Substitutions in a minibinder directed at an Ig-like domain-containing protein

The target is an Ig-like domain-containing protein from Ovalentaria.

Target sequence: MYRRLFVVASLLSSYMGGSSAQDQPVHVLAFAGGDVILPCSFHISDKEDFPTVEWSKEGLKPDVVFLYRDGCEAYEMKNPVFEYRTSLIMKELKDGNISLRISNVQVPDTGKYQCLIFQKNVARKVTTVELFVVGRFITG

Starting minibinder sequence: MTAREKLEEAIQDQAQIMRENMYKWDDTKAALDKEKKKKNGDKKKIKKYKAKLKTYSKAYAQAKKEQRRLKKQLKQ

Predicted starting complex, target first:
């Protein structure tokens, strides 16, 4: 049996190909009750199989907020808070748009999200998005 | 730790097991496919990769089943 933290760190280290583009976090502001897009895109190399796309939120348990694998969304790993509130724009996936749409955002959705893609045995952390959700009644 | 918090932590533990075995399966599948394309591919490596794929699939399925059970308990 191996340590979970060690294995995760090893996998992330192995999958980080380029260093310069990976450390440009995106900041997104949203108002509670609205919908938001967390941007993420990647360069498609030609006639590829549909990639595995994972969106996760740091600190969430379980931390997966969206998983696309084998041509469809995989629900079993998804945190129930996001079960019916996240999607990709499927027709744009081939164009490299793997941005996450979160519907009906709430203040607890605030946090750091990570976009990861796995294609042709290469996993890359594409971007980190920091979402801040403002409560509508707080701003009065 | 409350009973609810223990269940939530166990649910995350199973989710992590699922993720780890899913990516191990993907990596091993890619290695298997690469070895099978070789003109003089190593039959011993191919057999080893196939055995690993089965192991990872089984671990994934077991964790998925356990996570479903835990989620049912949390729902009450």
């Amino acid at each position: 049996m191996y340590r979970r933290l060690f294995v995760v760190a090893s996998l992330l280290s192995s999958y980080m190909g380029g260093s310069s583009a990976q450390d440009q976090p995106v900041h997104v502001l949203a108002f509670a009750g609205g919908d938001v897009i967390l941007p993420c895109s990647f360069h498609i190399s030609d006639k590829e199989d549909f990639p595995t796309v994972e969106w996760s939120k740091e600190g969430l348990k379980p931390d997966v907020v969206f998983l696309y694998r084998d041509g469809c969304e995989a629900y079993e790993m998804k945190n129930p808070v996001f079960e019916y509130r996240t999607s990709l724009i499927m027709k744009e996936l081939k164009d490299g748009n793997i941005s996450l749409r979160i519907s009906n955002v709430q203040v607890p959705d605030t946090g750091k999200y990570q976009c990861l893609i796995f294609q042709k045995n290469v996993a890359r952390k594409v971007t980190t998005v920091e979402l801040f959700v403002v409560g509508r009644f707080i701003t009065g | 730790m409350t009973a609810r918090e223990k269940l939530e932590e166990a649910i995350q533990d199973q989710a992590q097991i699922m993720r780890e075995n899913m990516y191990k399966w993907d990596d091993t599948k890619a290695a298997l496919d690469k070895e099978k394309k070789k003109k003089n591919g190593d039959k011993k490596k191919i057999k080893k990769y196939k055995a690993k794929l089965k192991t990872y699939s089984k671990a994934y399925a077991q964790a998925k089943k356990e996570q479903r059970r835990l989620k049912k308990q949390l729902k009450q």

All structures and binding outcomes described here come from computation rather than measurement.

1. The candidate D26F/A30Y is expected to be a stronger binder than the starting design. On the binder's first helix, Phe26 gives up the aspartate's salt bridge to target Arg69 and lies against Thr52 and Phe118. Tyr30 covers the target loop from Asn121 to Ala123, which alanine hardly reached. The binder shifts, pairing its Asp13 with target Lys61 and its Tyr60 with target Arg69. The rings probably help by burying more surface, and this candidate becomes the parent sequence.

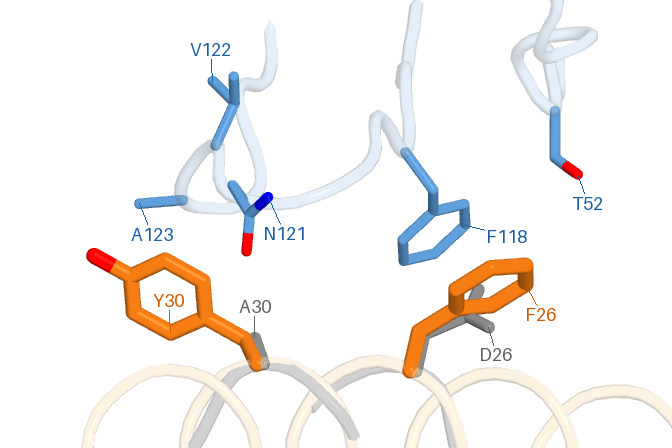
D26F/A30Y beside target Thr52, Phe118 and Asn121 to Ala123, with the old binder overlaid on the new pose; old side chains are gray, new ones orange and target residues blue. Dashes in these pictures mark polar contacts in a single prediction; only those that persist from model to model count as bonds in the text.

2. Q12R/Q16N/Y23Q is predicted to destabilize the complex severely, and no reliable binding arrangement emerges. In the parent sequence, Gln12 rests on target Lys61 and Pro62, Gln16 grazes that loop, and Tyr23 hydrogen-bonds to Glu54 while contacting Leu116 and Phe118. A positive charge near Lys61 and the loss of the ring are both plausible causes.

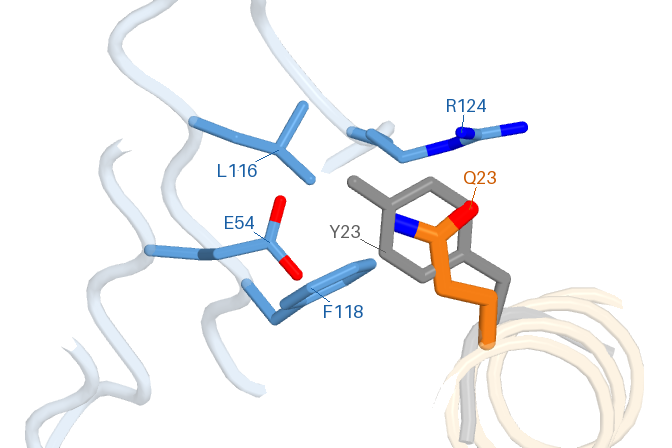
Y23Q overlaid on the earlier pose, with target Glu54, Leu116, Phe118 and Arg124.

3. With Y60K/K64R, on the second helix, a weaker binder is expected. Binder Tyr60 hydrogen-bonds to target Arg69 and touches Met77, whereas Lys60 brings a positive charge close to that arginine, probably repelling it. Arg64 fails to keep the lysine's salt bridge to target Glu76. The parent sequence stands.

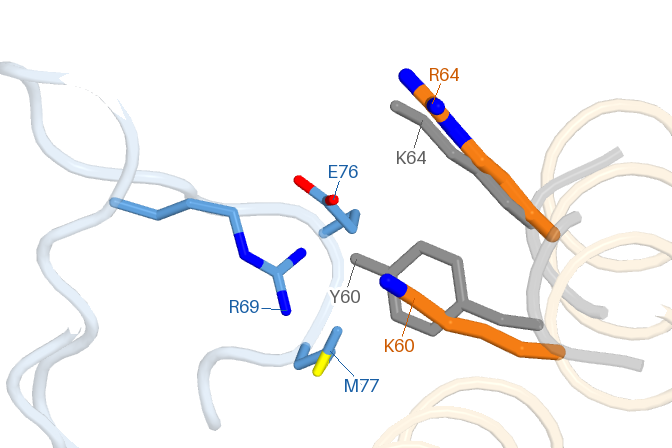
Y60K/K64R with target Arg69, Glu76 and Met77.

4. Y30F/K37T is predicted to leave the stability of the complex about the same. Phe30 covers target Asn121 to Ala123 as tyrosine does, suggesting that the hydroxyl is dispensable. Thr37 loses only the lysine's glancing contact with target Asn121. Neither substitution is carried forward.

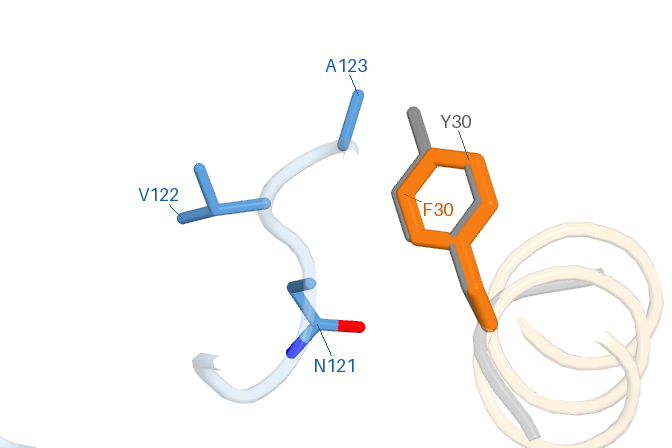
Y30F with target Asn121, Val122 and Ala123.

5. The candidate Q12F/D27Y is expected to be a far weaker binder, and its placement on the target is uncertain. Phenylalanine may be too bulky beside target Lys61 and Pro62, and tyrosine cannot reproduce the salt bridge from binder Asp27 to target Arg124. Either could be responsible.

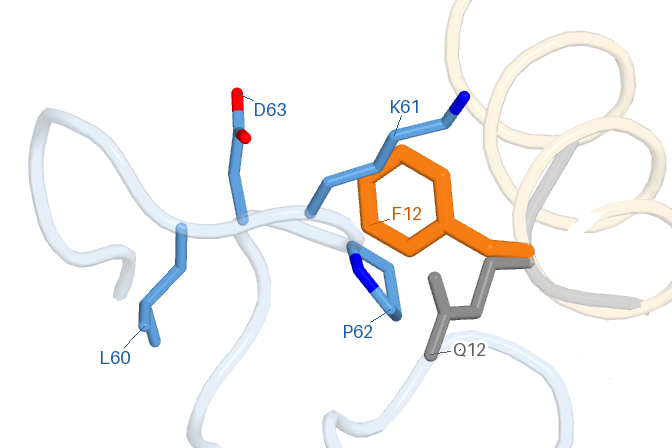
Q12F overlaid on the earlier pose, with target Leu60 to Asp63.

6. Q12A alone is predicted to stabilize the complex. Alanine still touches target Lys61 and Pro62, while binder Gln16 gains a hydrogen bond to the backbone of Asp63. Binder Tyr60 also gains one to target Glu76, although Lys64 no longer lies so snugly against that residue. The smaller side chain may let the helix settle better against the loop. Ala12 enters the parent sequence.

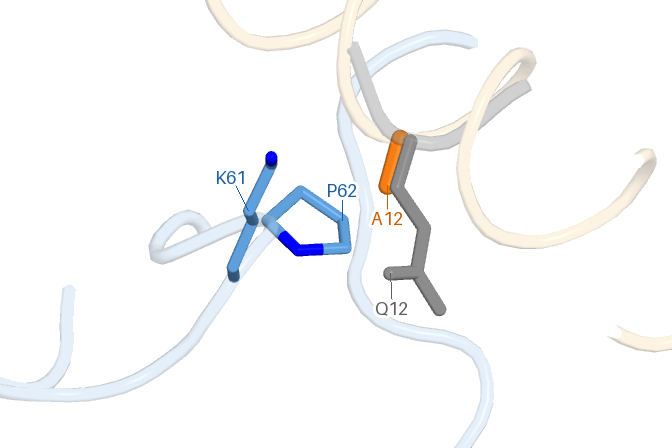
Q12A with target Lys61 and Pro62.

7. A much weaker binder is expected from A12Q/Y30E/D33N, for which no dependable complex is modelled. Binder Asp33 only skims target Asn121, and glutamine has already been tolerated at position 12. Suspicion therefore falls mainly on Glu30, which puts a charge in place of the ring covering target Asn121 to Ala123.

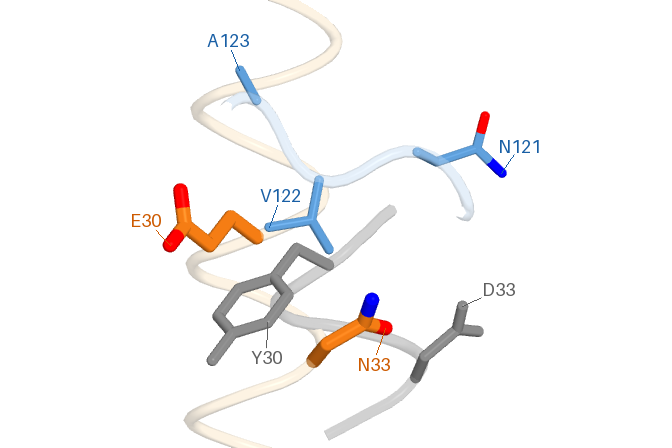
Y30E/D33N with target Asn121, Val122 and Ala123.

8. A12L/Y30K is predicted to destabilize the complex greatly, again leaving the binding mode unresolved. Leucine adds bulk beside target Lys61 and Pro62, and lysine removes the aromatic cover from Val122 and its neighbours. Position 30 may suit neither sign of charge, although neither charged substitution is tested alone.

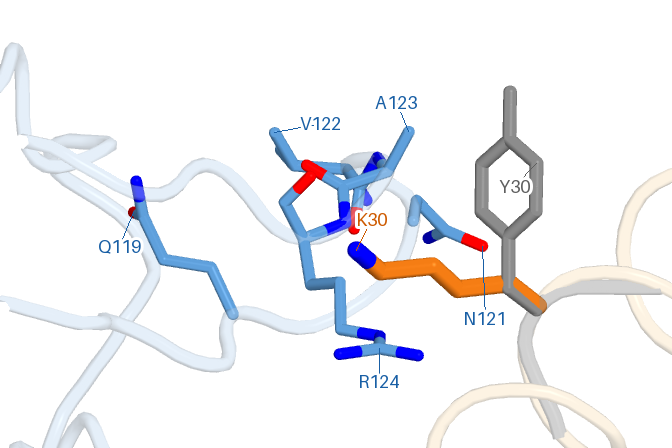
Y30K overlaid on the earlier pose, with target Gln119 and Asn121 to Arg124.

9. The single substitution D27E is expected to yield a far weaker binder. Aspartate forms a salt bridge with target Arg124, but glutamate finds no lasting partner. Hydrogen bonds from binder Gln16 to the target's Asp63 backbone and from binder Arg19 to target Ser56 also disappear. Since the charge is unchanged, side-chain length appears critical here.

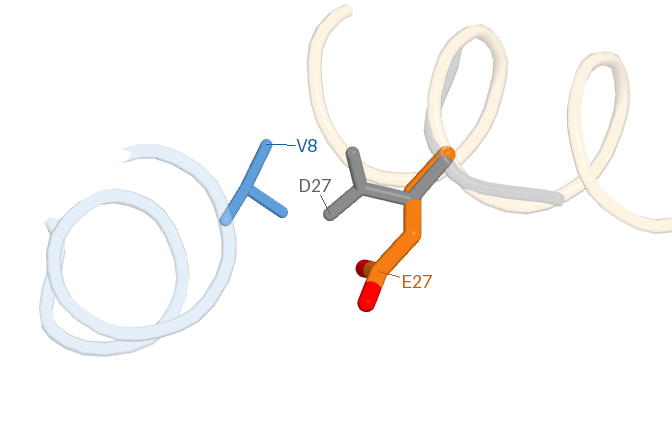
D27E with target Val8, the old binder overlaid on the new pose.

10. E9Y is predicted to destabilize the complex. Binder Tyr9 lies against target Lys61 and hydrogen-bonds to it, replacing the glutamate's salt bridge. A neutral ring is apparently a poorer partner for this lysine than a carboxylate, so Glu9 stays.

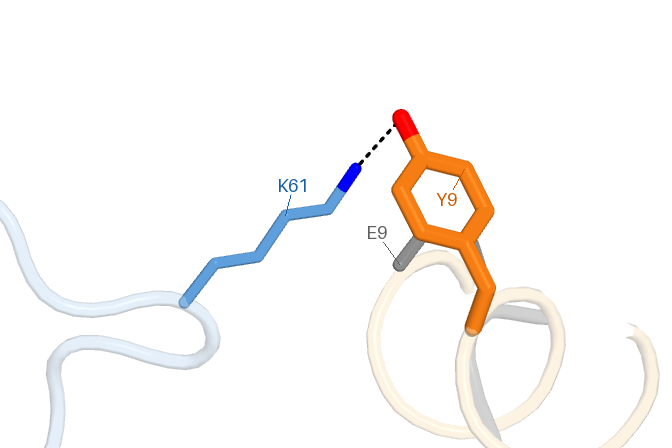
E9Y with target Lys61.

11. The candidate E20K/Y23H/K37Q is expected to be a stronger binder. His23 preserves the hydrogen bond to target Glu54 and the contact with Phe118, and now leans on Arg124 instead of Leu116. Gln37 turns a marginal contact with target Asn121 into a hydrogen bond. Binder position 20 has no persistent partner before or after. The contributions cannot be separated, and all three substitutions join the parent sequence.

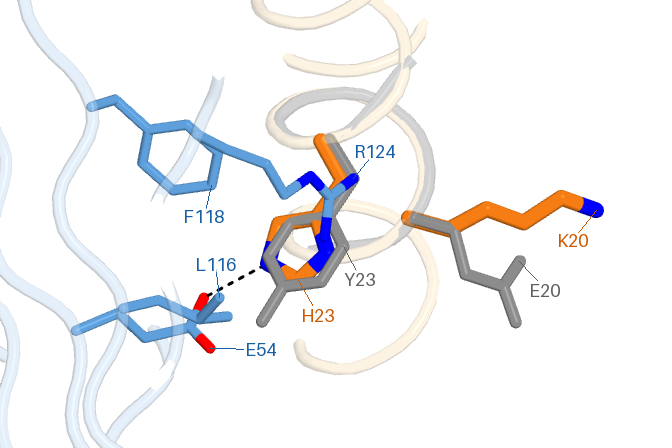
Y23H/E20K with target Glu54, Leu116, Phe118 and Arg124.

12. For E9D/A15R/M22L, the prediction is a destabilized complex. Asp9 keeps the salt bridge to target Lys61, and Arg15 adds hydrogen bonds to the backbone of Glu76 and Lys78 beyond the alanine's contacts with Pro62 and Met77. However, Leu22 scarcely reaches target Leu67, Arg69 and Met77, against which methionine fits closely. Binder Arg19 and Tyr60 also lose touch with Met77, and Tyr60 loses its bond to Glu76. These losses may outweigh the new bonds.

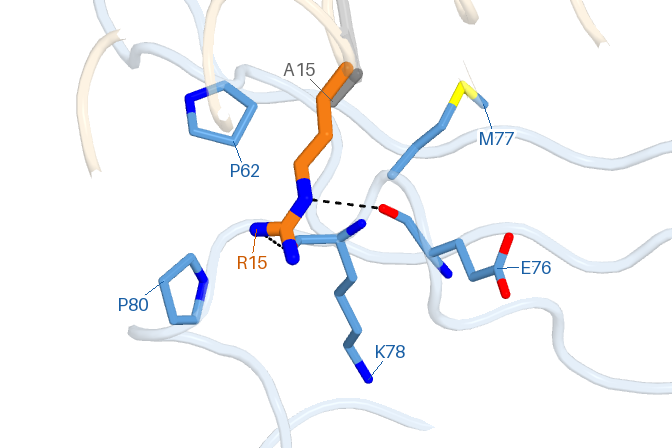
A15R with target Pro62, Glu76, Met77, Lys78 and Pro80.

13. E9F/R19M/K64R is expected to be a weaker binder, and it docks differently. Phe9 loses the pairing with target Lys61. Binder Arg19 bridges target Glu54 and Asp63 and hydrogen-bonds to Ser56, whereas Met19 ends up against Phe118 and Asn121. Binder Arg64 leaves Glu76 and takes over the bridges to Glu54 and Asp63, which suggests that this acidic site attracts a positive side chain.

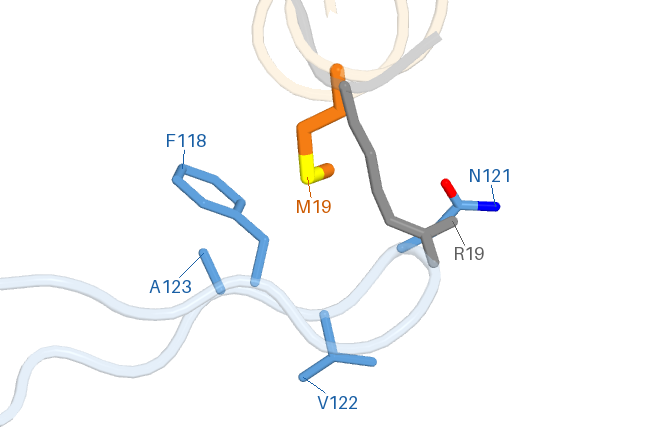
R19M with target Phe118 and Asn121 to Ala123, the old binder overlaid on the new pose.

14. D13S/K64S is predicted to destabilize the complex substantially. Short, neutral serines replace neither the salt bridge from binder Asp13 to target Lys61 nor that from binder Lys64 to target Glu76. Binder Glu9 and Ala12 also part from Lys61, and Met22 from target Arg69, so the lost charges may help to position the helices.

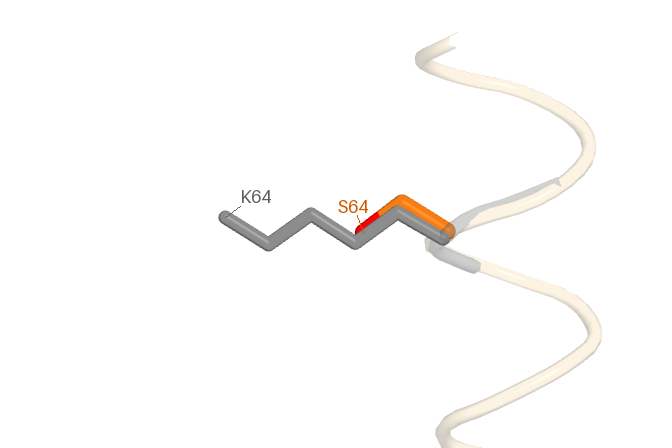
K64S with the old binder overlaid on the new pose and no target residue near enough to be drawn.

15. The expected result of F26G/Y30A is a far weaker binder with no well-defined position on the target. The substitutions remove the rings that cover target Thr52, Phe118 and Asn121 to Ala123, and glycine may also loosen the helix. The starting design docks without either ring, so lost surface is probably not the whole explanation.

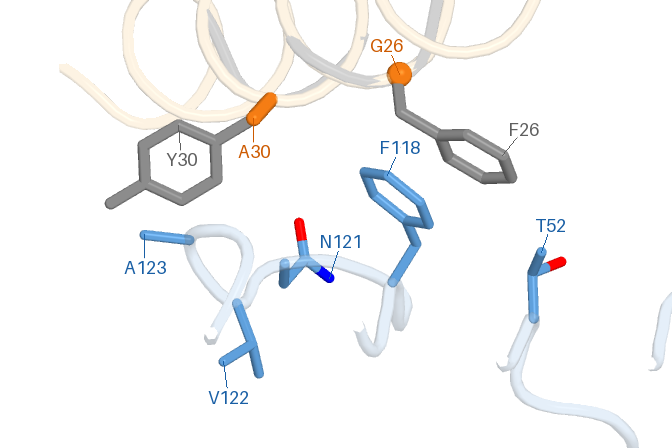
Y30A/F26G overlaid on the earlier pose, with target Thr52, Phe118 and Asn121 to Ala123.

16. M22Y/L53I is predicted to destabilize the complex. Tyr22 keeps the methionine's contacts with target Leu67 and Met77, reaches Phe118 and hydrogen-bonds to Glu54, but loses Arg69. Binder Arg19 also separates from target Met77. Binder position 53 has no stable target contact in either form, so the likelier cause is that a rigid ring fits position 22 less well than flexible methionine.

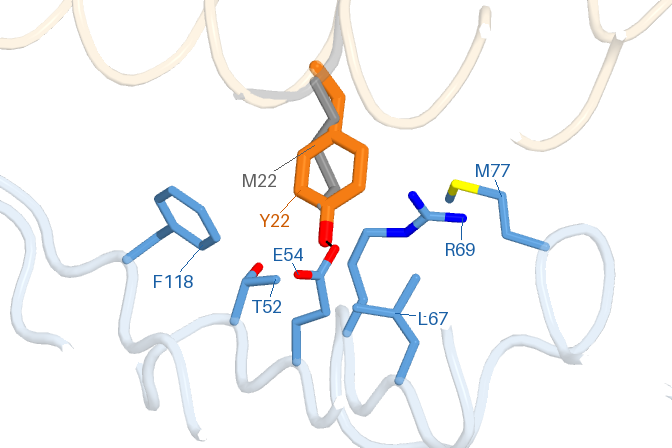
M22Y with target Thr52, Glu54, Leu67, Arg69, Met77 and Phe118.

The best design is candidate 11, which carries Q12A/E20K/Y23H/D26F/A30Y/K37Q. It is expected to be a far stronger binder than the starting design, and its interface is modelled with confidence.

Final sequence: MTAREKLEEAIADQAQIMRKNMHKWFDTKYALDKEKQKKNGDKKKIKKYKAKLKTYSKAYAQAKKEQRRLKKQLKQ

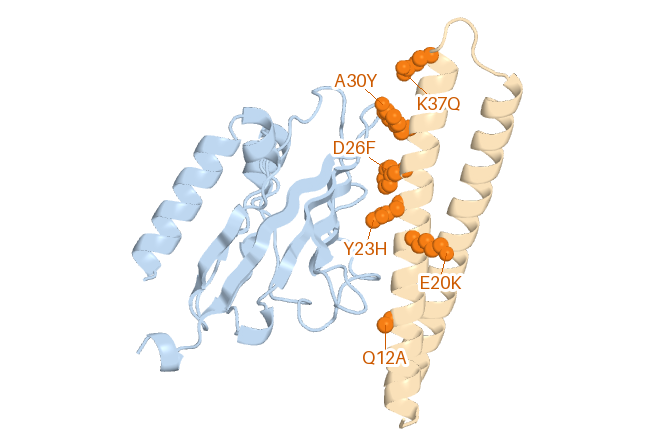
The whole final complex, with the target pale blue, the binder pale orange and side chains that differ from the start as orange spheres.

For this target, the predictions favor a first helix that combines matched charges with close nonpolar contact. Binder Glu9 and Asp13 pair with target Lys61, and small Ala12 sits against Lys61 and Pro62. Binder Arg19 engages target Glu54, Ser56 and Asp63, while flexible Met22 fits against Leu67, Arg69 and Met77. His23 offers both a ring for target Phe118 and a hydrogen bond to Glu54. Aromatic residues are favored at binder positions 26 and 30, covering target Thr52, Phe118 and Asn121 to Ala123, and position 27 needs aspartate's short reach to target Arg124. On the second helix, Tyr60 and Lys64 hold target Arg69, Glu76 and Met77.

The clearest substitutions to avoid, each predicted to be harmful alone, are glutamate at binder position 27 and tyrosine at position 9. With less certainty, because they occur only in combinations, the predictions also disfavor bulky residues at 12, leucine or tyrosine at 22, glycine at 26, charges at 30, lysine at 60, and replacement of Asp13, Arg19 or Lys64.